The target is ADP ribosylation factor 3, a small GTPase involved in membrane traffic. The site is a patch of helix and loop bordered by a strand, and the binder is a nanobody.

Target sequence: MGNIFGNLLKSLIGKKEMRILMVGLDAAGKTTILYKLKLGEIVTTIPTIGFNVETVEYKNISFTVWDVGGQDKIRPLWRHYFQNTQGLIFVVDSNDRERVNEAREELMRMLAEDELRDAVLLVFANKQPPSHHPPSHHPPSPTPPHPAHPILTPLPTPHRHSPQPPLIPPQDLPNAMNAAEITDKLGLHSLRHRNWYIQATCATSGDGLYEGLDWLANQLKNKK

Starting nanobody: QVQLVESGGGVVQPGRSLRLSCAASGSISSIAVMGWYRQAPGKQRELVASIYSRTGSLNYADSVKGRFTISRDNSKNTMYLQMNSLKPEDTAVYYCYAIDENSDDAYESGVDIYWGQGTQVTVSS

Backbone model:
């Protein structure tokens, strides 16, 4: 058996077309997870500037991935991808305490969509290395000129930020939120008539991905 | 198995106080979060307050900040909600809940969620 994730999805193959959405705030680890599944080539589509969609096709199953949050004018385009969606994976960065309430709001907006009413919800509580901390919320400090390169200035576009993270290693960060804390902060325990599960993951190591996808595949197998 | 039993609800006038209790029993050593939800008639359940075992941190809904205080007595396995300056808008059934990170289930990271049966709080003149 070459790919353990492909084996998990075996019971879903040959059924009608199925979409699994994987969404979350930017930098939650969604693309890393998609690479770790090794289900096929990742194809990037840009329906409009600022809306990047990554898709992997595996037999009759489409994994479709984008960032929630961002410009409100993009949100109507999301509905295009809700058709045939039976599974929703919501990825939360376990280290990102500052944006967990924003993640909750975006999740609840998704769950309120009529076309997603019957979708099974899998939440990945993804633990990431500290170097993936959120972008700066203040203007980036200018970097000194590099001897081999021209002086770089920040670009003026409101949706592009120069990648100017400090080179200093992160200090002791607060402990990552565990699955119970994320359940509480996302309000998952208040969901009614929603089939949901939360799984702690480490996308860079692959830990937790098998367990989460096994649960999801079993739930989708039993849907008619 | 975790069992949660609420007590302390009742009818009070606006501006008065009540103290809710939630006694936990059973396999409680791995409970990571305890808290309170409430449900007013015709509304969905809403978070009131929670306490996190690992960090000791407290979480409050904006509508109750400064008026309600959540606390825990580990020697009695009992959580309390002190509700001061009660308003008619606080009228609801209050549910104690617990979130357990059950590590005994072959190391799955899923959670188990336990609810009490609820205790009625009515604030009216």
């Amino acid at each position: 058996m070459g790919n353990i994730f492909g084996n998990l999805l075996k019971s879903l193959i040959g059924k009608k077309e199925m979409r699994i959405l994987m969404v979350g705030l930017d930098a939650a680890g969604k693309t890393t997870i998609l690479y770790k599944l090794k289900l096929g080539e990742i194809v990037t589509t840009i329906p409009t500037i600022g809306f990047n969609v990554e898709t992997v096709e595996y037999k009759n199953i489409s994994f479709t991935v984008w960032d929630v949050g961002g410009q409100d004018k993009i949100r109507p385009l999301w509905r295009h991808y809700f058709q045939n969606t039976q599974g929703l994976i919501f990825v939360v960065d376990s280290n990102d305490r500052e944006r967990v309430n924003e993640a909750r709001e975006e999740l609840m907006r998704m769950l309120a969509e009529d076309e997603l009413r019957d979708a099974v919800l899998l939440v990945f509580a993804n633990k990431q290395p500290p170097s993936h901390h959120p972008p700066s919320h203040h203007p980036p400090s200018p970097t000194p000129p590099h001897p081999a390169h021209p002086i770089l200035t920040p670009l003026p576009t409101p949706h592009r930020h120069s990648p100017q993270p400090p080179l200093i290693p992160p200090q002791d960060l607060p402990n990552a939120m565990n699955a119970a804390e994320i359940t509480d902060k996302l309000g998952l325990h208040s969901l009614r008539h929603r089939n949901w599960y939360i799984q702690a993951t480490c996308a860079t190591s692959g830990d937790g991905l098998y367990e989460g996808l096994d649960w999801l595949a079993n739930q989708l197998k039993n849907k008619k | 198995q975790v069992q949660l039993v609420e007590s302390g609800g009742g009818v009070v006038q606006p501006g008065r106080s009540l103290r809710l209790s939630c006694a936990a029993s059973g396999s409680i050593s791995s409970i990571a979060v305890m808290g309170w939800y409430r449900q007013a008639p015709g509304k969905q359940r809403e978070l009131v307050a929670s306490i996190y075992s690992r960090t000791g941190s407290l979480n409050y809904a904006d509508s109750v900040k400064g008026r309600f205080t959540i606390s825990r007595d580990n020697s009695k396995n009992t959580m309390y909600l002190q509700m001061n300056s009660l308003k008619p808008e606080d009228t609801a059934v209050y549910y104690c809940y617990a979130i357990d990170e059950n590590s005994d289930d072959a190391y799955e990271s899923g959670v188990d969620i336990y609810w009490g049966q609820g205790t009625q709080v009515t604030v009216s003149s």

Numbering is sequential along each chain, with no antibody scheme. All structures and outcomes here come from computed models of the interface, and none is measured.

Initially, binder S50, Y52 and Y97 hydrogen-bond to target D184, while binder Y37, I99, I113 and W115 gather around target H189. Each mutant is built on, and compared with, the best design so far, called the template.

## Mutant 1

Q: What do S50G in CDR2 and E101Q in CDR3 do?

A: Predicted affinity decreases sharply. Glycine lacks the hydroxyl that bonded to target D184, and Q101 only grazes target N178 and A180, where glutamate made hydrogen bonds. Binder R54 also loses its salt bridge to target E181. Either mutation could be responsible.

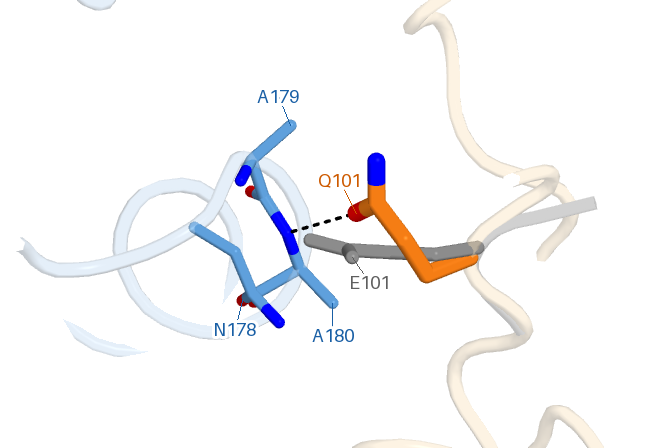
E101Q beside target N178, A179 and A180, with the old side chain gray, the new one orange and the target blue. Only one of the repeated predictions is pictured each time, with dashes for its possible hydrogen bonds; a bond that most other predictions lack is treated as absent in the text.

## Mutant 2

Q: What if two tyrosines are replaced, with Y52F in CDR2 and Y97E in CDR3?

A: The mutant scores far below the template. Both hydroxyl bonds to target D184 vanish and the nanobody docks differently, with F52 against target P47, H80 and Y81, and E97 bonded to H80. In the original pose, glutamate would probably be repelled by D184.

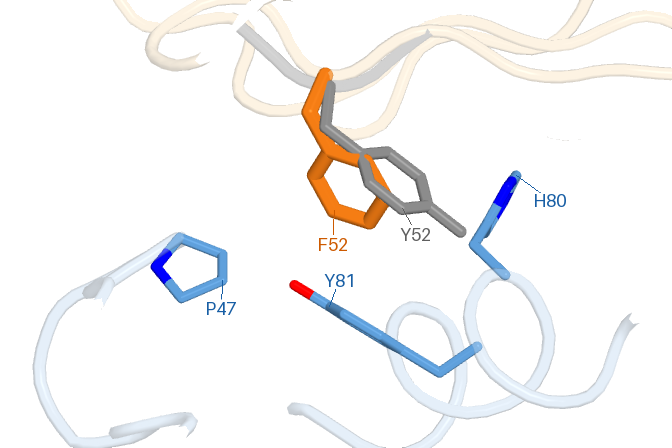
Y52F with target P47, H80 and Y81.

## Mutant 3

Q: How does CDR3 respond to the smaller side chains of Y97G and I99V?

A: The calculation strongly disfavors them and finds no reliable pose. In the template, Y97 touches target D184 and H189, while I99 lies against both as well as A180 and T183. Shrinking the two plausibly hollows out the middle of the interface.

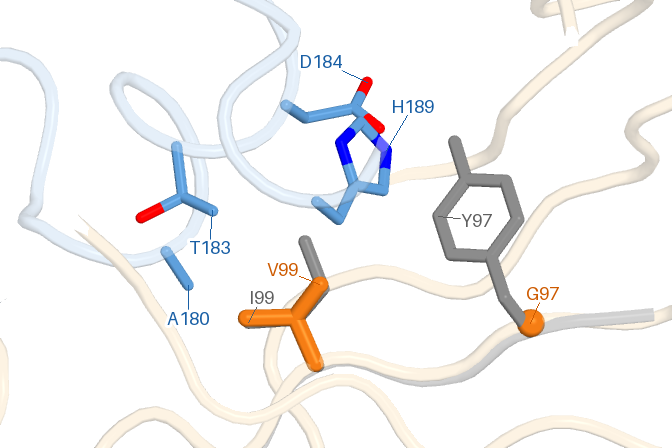
I99V and Y97G overlaid on the template's pose, with target A180, T183, D184 and H189.

## Mutant 4

Q: What follows from R54W and N59K in CDR2, with I99H and S109Q in CDR3?

A: This mutant is predicted to bind much worse, and its placement is uncertain. Tryptophan cannot keep the salt bridge from R54 to target E181, and polar histidine may fit poorly where I99 sat. Binder N59 and S109 had little contact to lose.

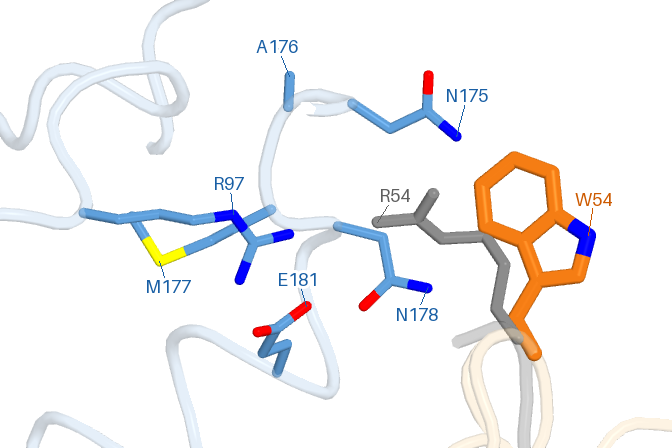
R54W overlaid on the template's pose, near target R97, A176, N178 and E181.

## Mutant 5

Q: And N59D in CDR2, joined by Y97M, S109G and G110N in CDR3?

A: Predicted affinity falls steeply, despite new contacts. D59 forms a salt bridge with target K185, N110 makes a backbone hydrogen bond with target I198, and binder Y37 bonds to target D184. However, M97 touches target H189 without bonding to D184, and binder R54 loses its salt bridge. The gains apparently cannot offset such losses.

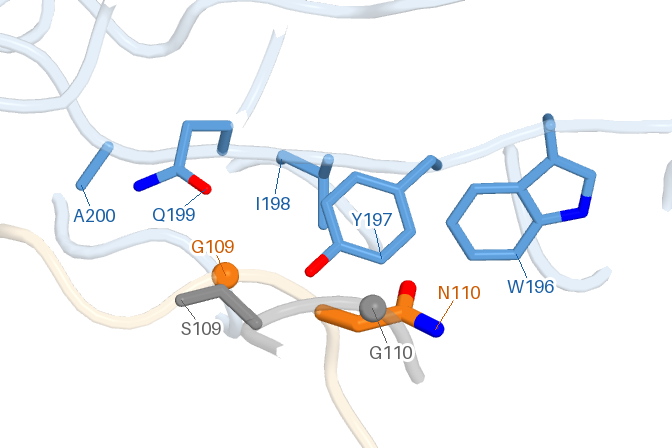
S109G and G110N beside target residues W196 to A200.

## Mutant 6

Q: Where do S50Y and R54S in CDR2, plus Y97F and I113Q in CDR3, leave the design?

A: Far below the template, with no dependable pose. Phenylalanine lacks the hydroxyl that Y97 offers target D184, and tyrosine may be too bulky to bond there as S50 does. The charge of binder R54 and the nonpolar side chain of I113 go too, so the cause cannot be isolated.

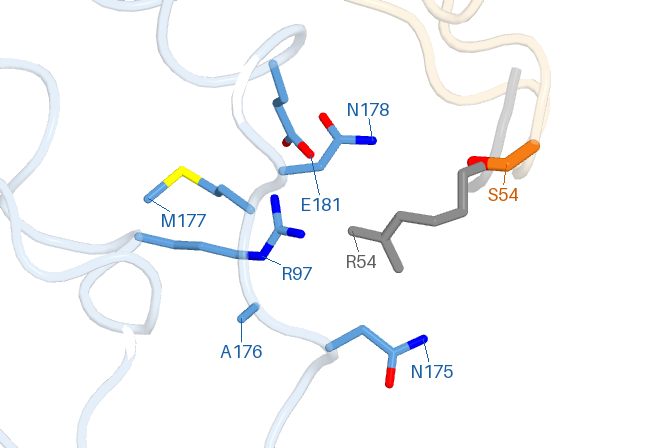
R54S overlaid on the template's pose, near target R97, A176, N178 and E181.

## Mutant 7

Q: What is the effect of S53I in CDR2 with I99L in CDR3?

A: The pair is heavily disfavored by the calculation, which cannot place the nanobody with confidence. Leucine matches isoleucine in size but branches differently, so shape may matter between target A180 and H189. Binder S53 had no consistent contact, though isoleucine there could disturb CDR2.

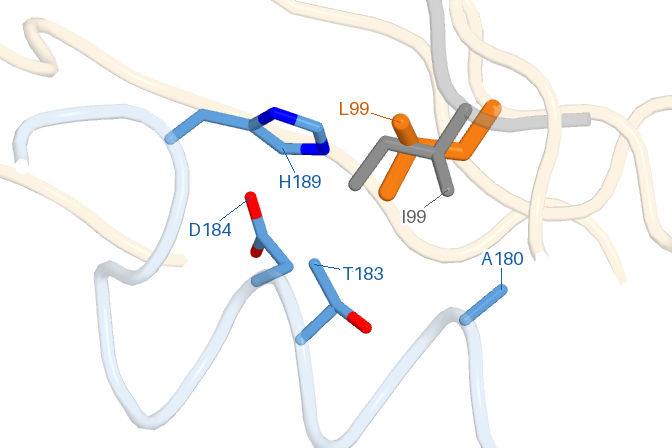
I99L with target A180, T183, D184 and H189.

## Mutant 8

Q: How do I99V and G110S, both in CDR3, fare?

A: Predicted binding is much weaker. Valine, one carbon smaller, still touches target A180 but gives up T183, D184 and H189. Binder position 110 has only faint contact before and after, which makes lost packing the likelier explanation.

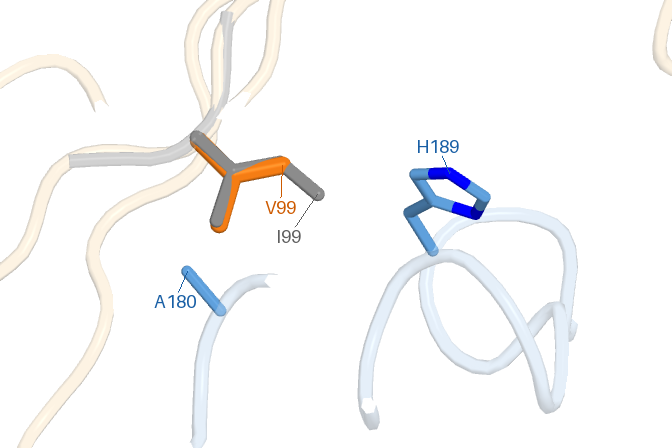
I99V with target A180 and H189.

## Mutant 9

Q: What happens with A32D in CDR1 and D105G in CDR3?

A: Predicted affinity increases, and this becomes the template. Where alanine only brushed the surface, D32 hydrogen-bonds to target N178 and rests against A180. A carboxylate suits asparagine's amide, which may explain the gain even though binder R54 loses its salt bridge. R54 also leaves the like charge of target R97, and G105, without steady contact, could act through the loop.

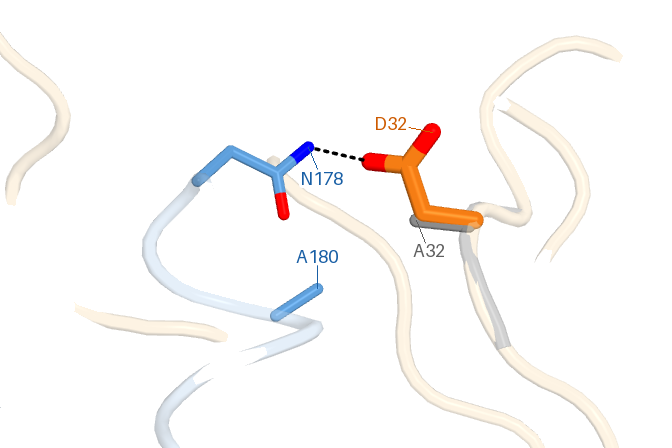
A32D with target N178 and A180.

## Mutant 10

Q: What about Y97D and I99T in CDR3?

A: They score far below the new template and yield no trustworthy pose. Aspartate would put negative charge near target D184, where tyrosine supplied a hydrogen bond. Threonine offers less nonpolar surface to target A180, T183 and H189.

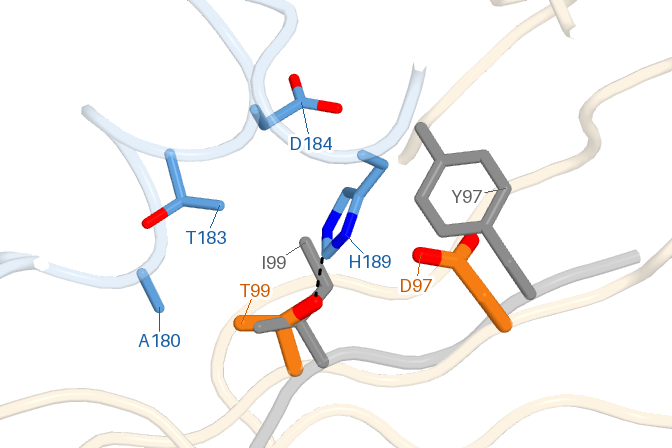
I99T and Y97D with target A180, T183, D184 and H189.

## Mutant 11

Q: How does the calculation treat S57Y and L58P in CDR2, with Y97H and Y107S in CDR3?

A: It strongly disfavors them. The pose shifts, H97 meets target H189 without bonding to D184, and binder Y37 slips off target S190. Histidine may be too short to replace tyrosine. The other three positions have little or no contact, although proline could distort CDR2.

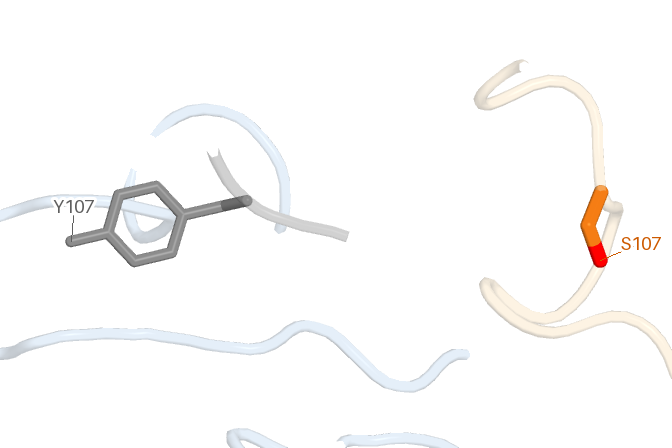
Y107S, with no target residue close enough to draw.

## Mutant 12

Q: What comes of Y52I in CDR2 with S109K in CDR3?

A: Predicted affinity is essentially unchanged, so the template stays. In a shifted pose, I52 keeps contact with target E181 but loses D184 and K185. Binder position 109 trades a hydrogen bond to target Q199 for contact with W196 and a backbone bond to I198. Loss and gain may cancel.

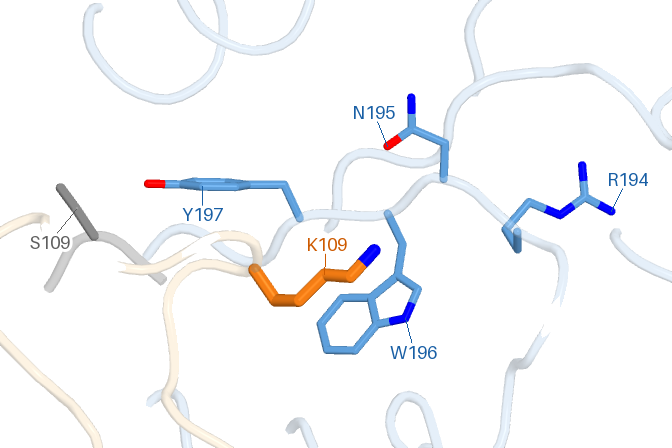
S109K with target R194, N195, W196 and Y197.

## Mutant 13

Q: What do the neighboring CDR3 mutations A106G and Y107K bring?

A: The mutant scores above the template and replaces it. G106 has no steady contact and K107 only skims target Y197, so their own contacts do not explain this. The pose shifts and binder S109 settles against target W196, suggesting an indirect effect through loop shape.

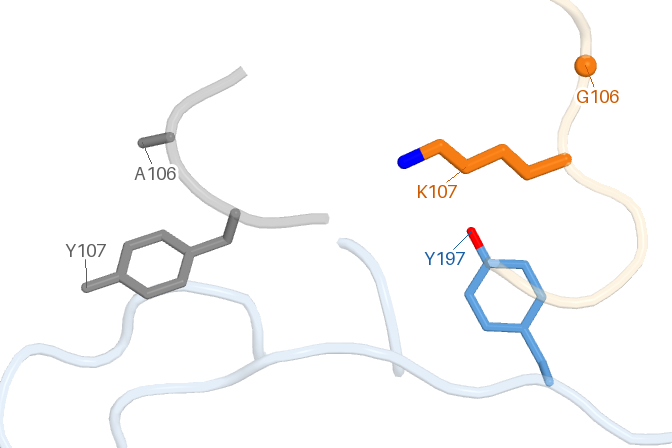
Y107K and A106G with target Y197.

## Mutant 14

Q: What if Y52Q in CDR2 accompanies Y97N, S109G and I113S in CDR3?

A: Predicted affinity drops greatly, and no convincing pose emerges. Two tyrosines that bonded to target D184 become amides, which may lack the reach and packing surface of the rings. The side chains of binder S109 and I113, both against target W196, also shrink.

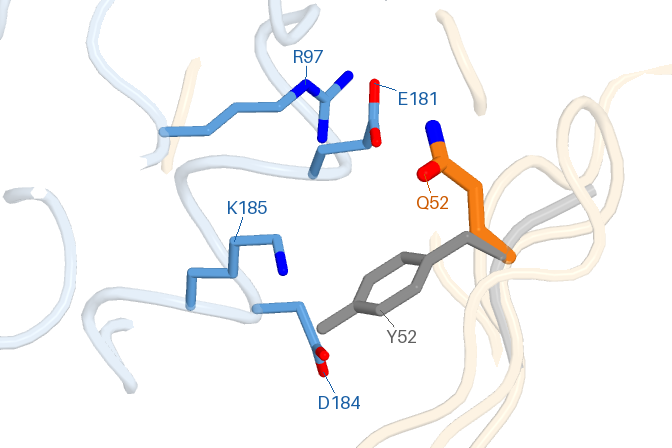
Y52Q overlaid on the template's pose, with target R97, E181, D184 and K185.

## Mutant 15

Q: What results from D100E, N102R, E108P and I113S, all in CDR3?

A: The mutant is predicted to bind better and becomes the template. Position 102, previously without steady contact, now hydrogen-bonds to target Y197. S113 bonds to target H189, replacing isoleucine's packing against H189 and W196, while E100 and P108 make only light contact.

As the pose shifts, framework residues Q44 and R45 bond to the target backbone at S190 and H189, and binder K107 reaches target D207. These gains seem to outweigh losses such as the bond from binder E101 to target N178, but no single mutation can be credited.

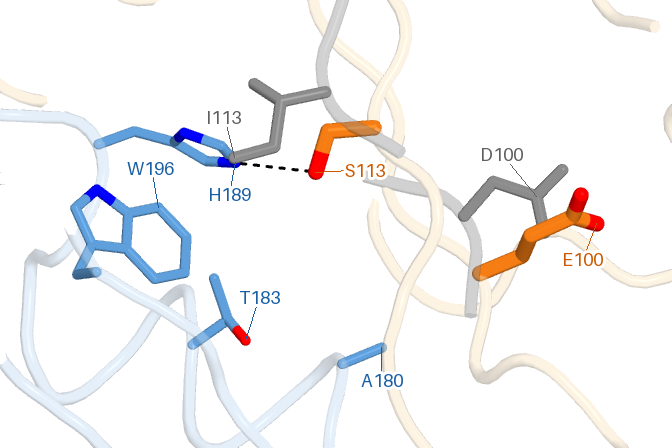
I113S and D100E with target A180, T183, H189 and W196.

## Mutant 16

Q: How do S50G and Y52R in CDR2, with Y97P and G110D in CDR3, compare?

A: They score far below the template, leaving the pose unresolved. All three side chains that hydrogen-bonded to target D184 are replaced at once, which probably removes the anchor. Proline may also strain the binder's backbone.

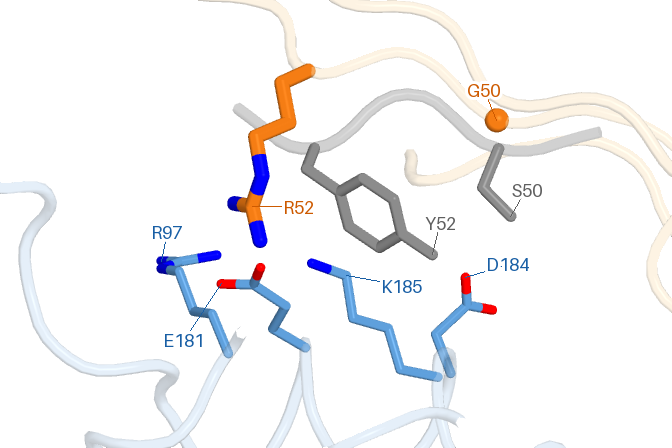
Y52R and S50G overlaid on the template's pose, with target R97, E181, D184 and K185.

## Mutant 17

Q: What about Y97P and G110D on their own?

A: This mutant is also predicted to bind much worse. The nanobody docks elsewhere, with P97 against target T48 and I49 instead of D184, and D110 making no steady contact. Keeping binder S50 and Y52 is therefore not enough to hold the modelled pose.

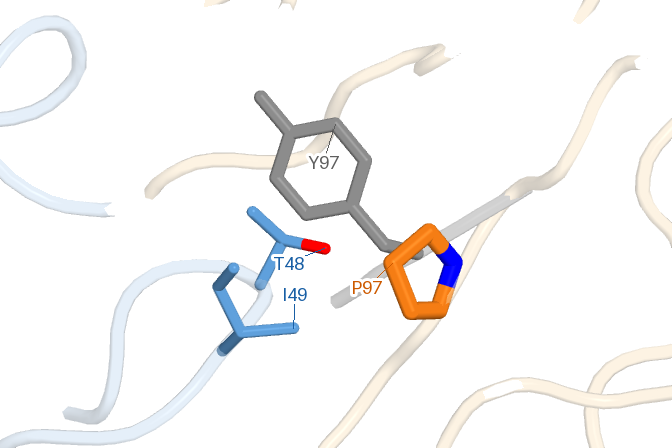
Y97P with target T48 and I49.

## What the target wants

The best design is mutant 15, which scores far above the start and has a confidently predicted interface. It carries A32D, D100E, N102R, D105G, A106G, Y107K, E108P and I113S.

Final nanobody: QVQLVESGGGVVQPGRSLRLSCAASGSISSIDVMGWYRQAPGKQRELVASIYSRTGSLNYADSVKGRFTISRDNSKNTMYLQMNSLKPEDTAVYYCYAIEERSDGGKPSGVDSYWGQGTQVTVSS

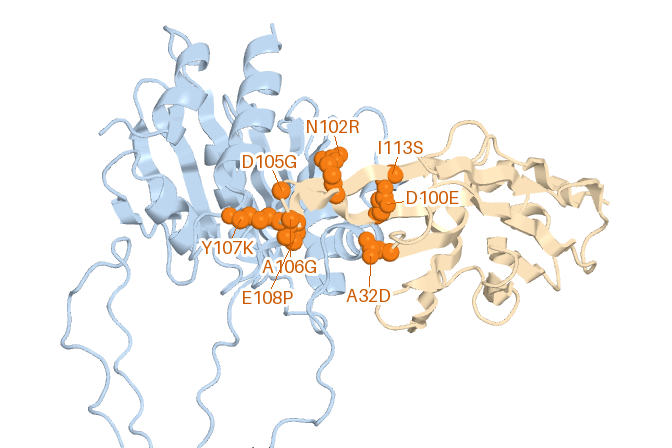
The final complex, with the target pale blue, the binder pale orange and side chains that differ from the start as orange spheres.

The predictions favor hydroxyl donors around target D184, supplied by binder S50, Y52 and Y97, and a branched nonpolar isoleucine at 99 against target A180, T183, D184 and H189. Every mutant altering Y97 or I99 scores far lower, although each carries other mutations too. Position 52 looks more forgiving, at least alongside S109K.

Around this core, the favored designs add polar partners: D32 for target N178, R102 for target Y197, S113 for target H189, and K107 in a salt bridge with target D207. The calculations suggest keeping the core and exploring its rim, while avoiding acidic residues or proline at 97, loss of the hydroxyl at 50 or 97, and a smaller, more polar or differently branched side chain at 99.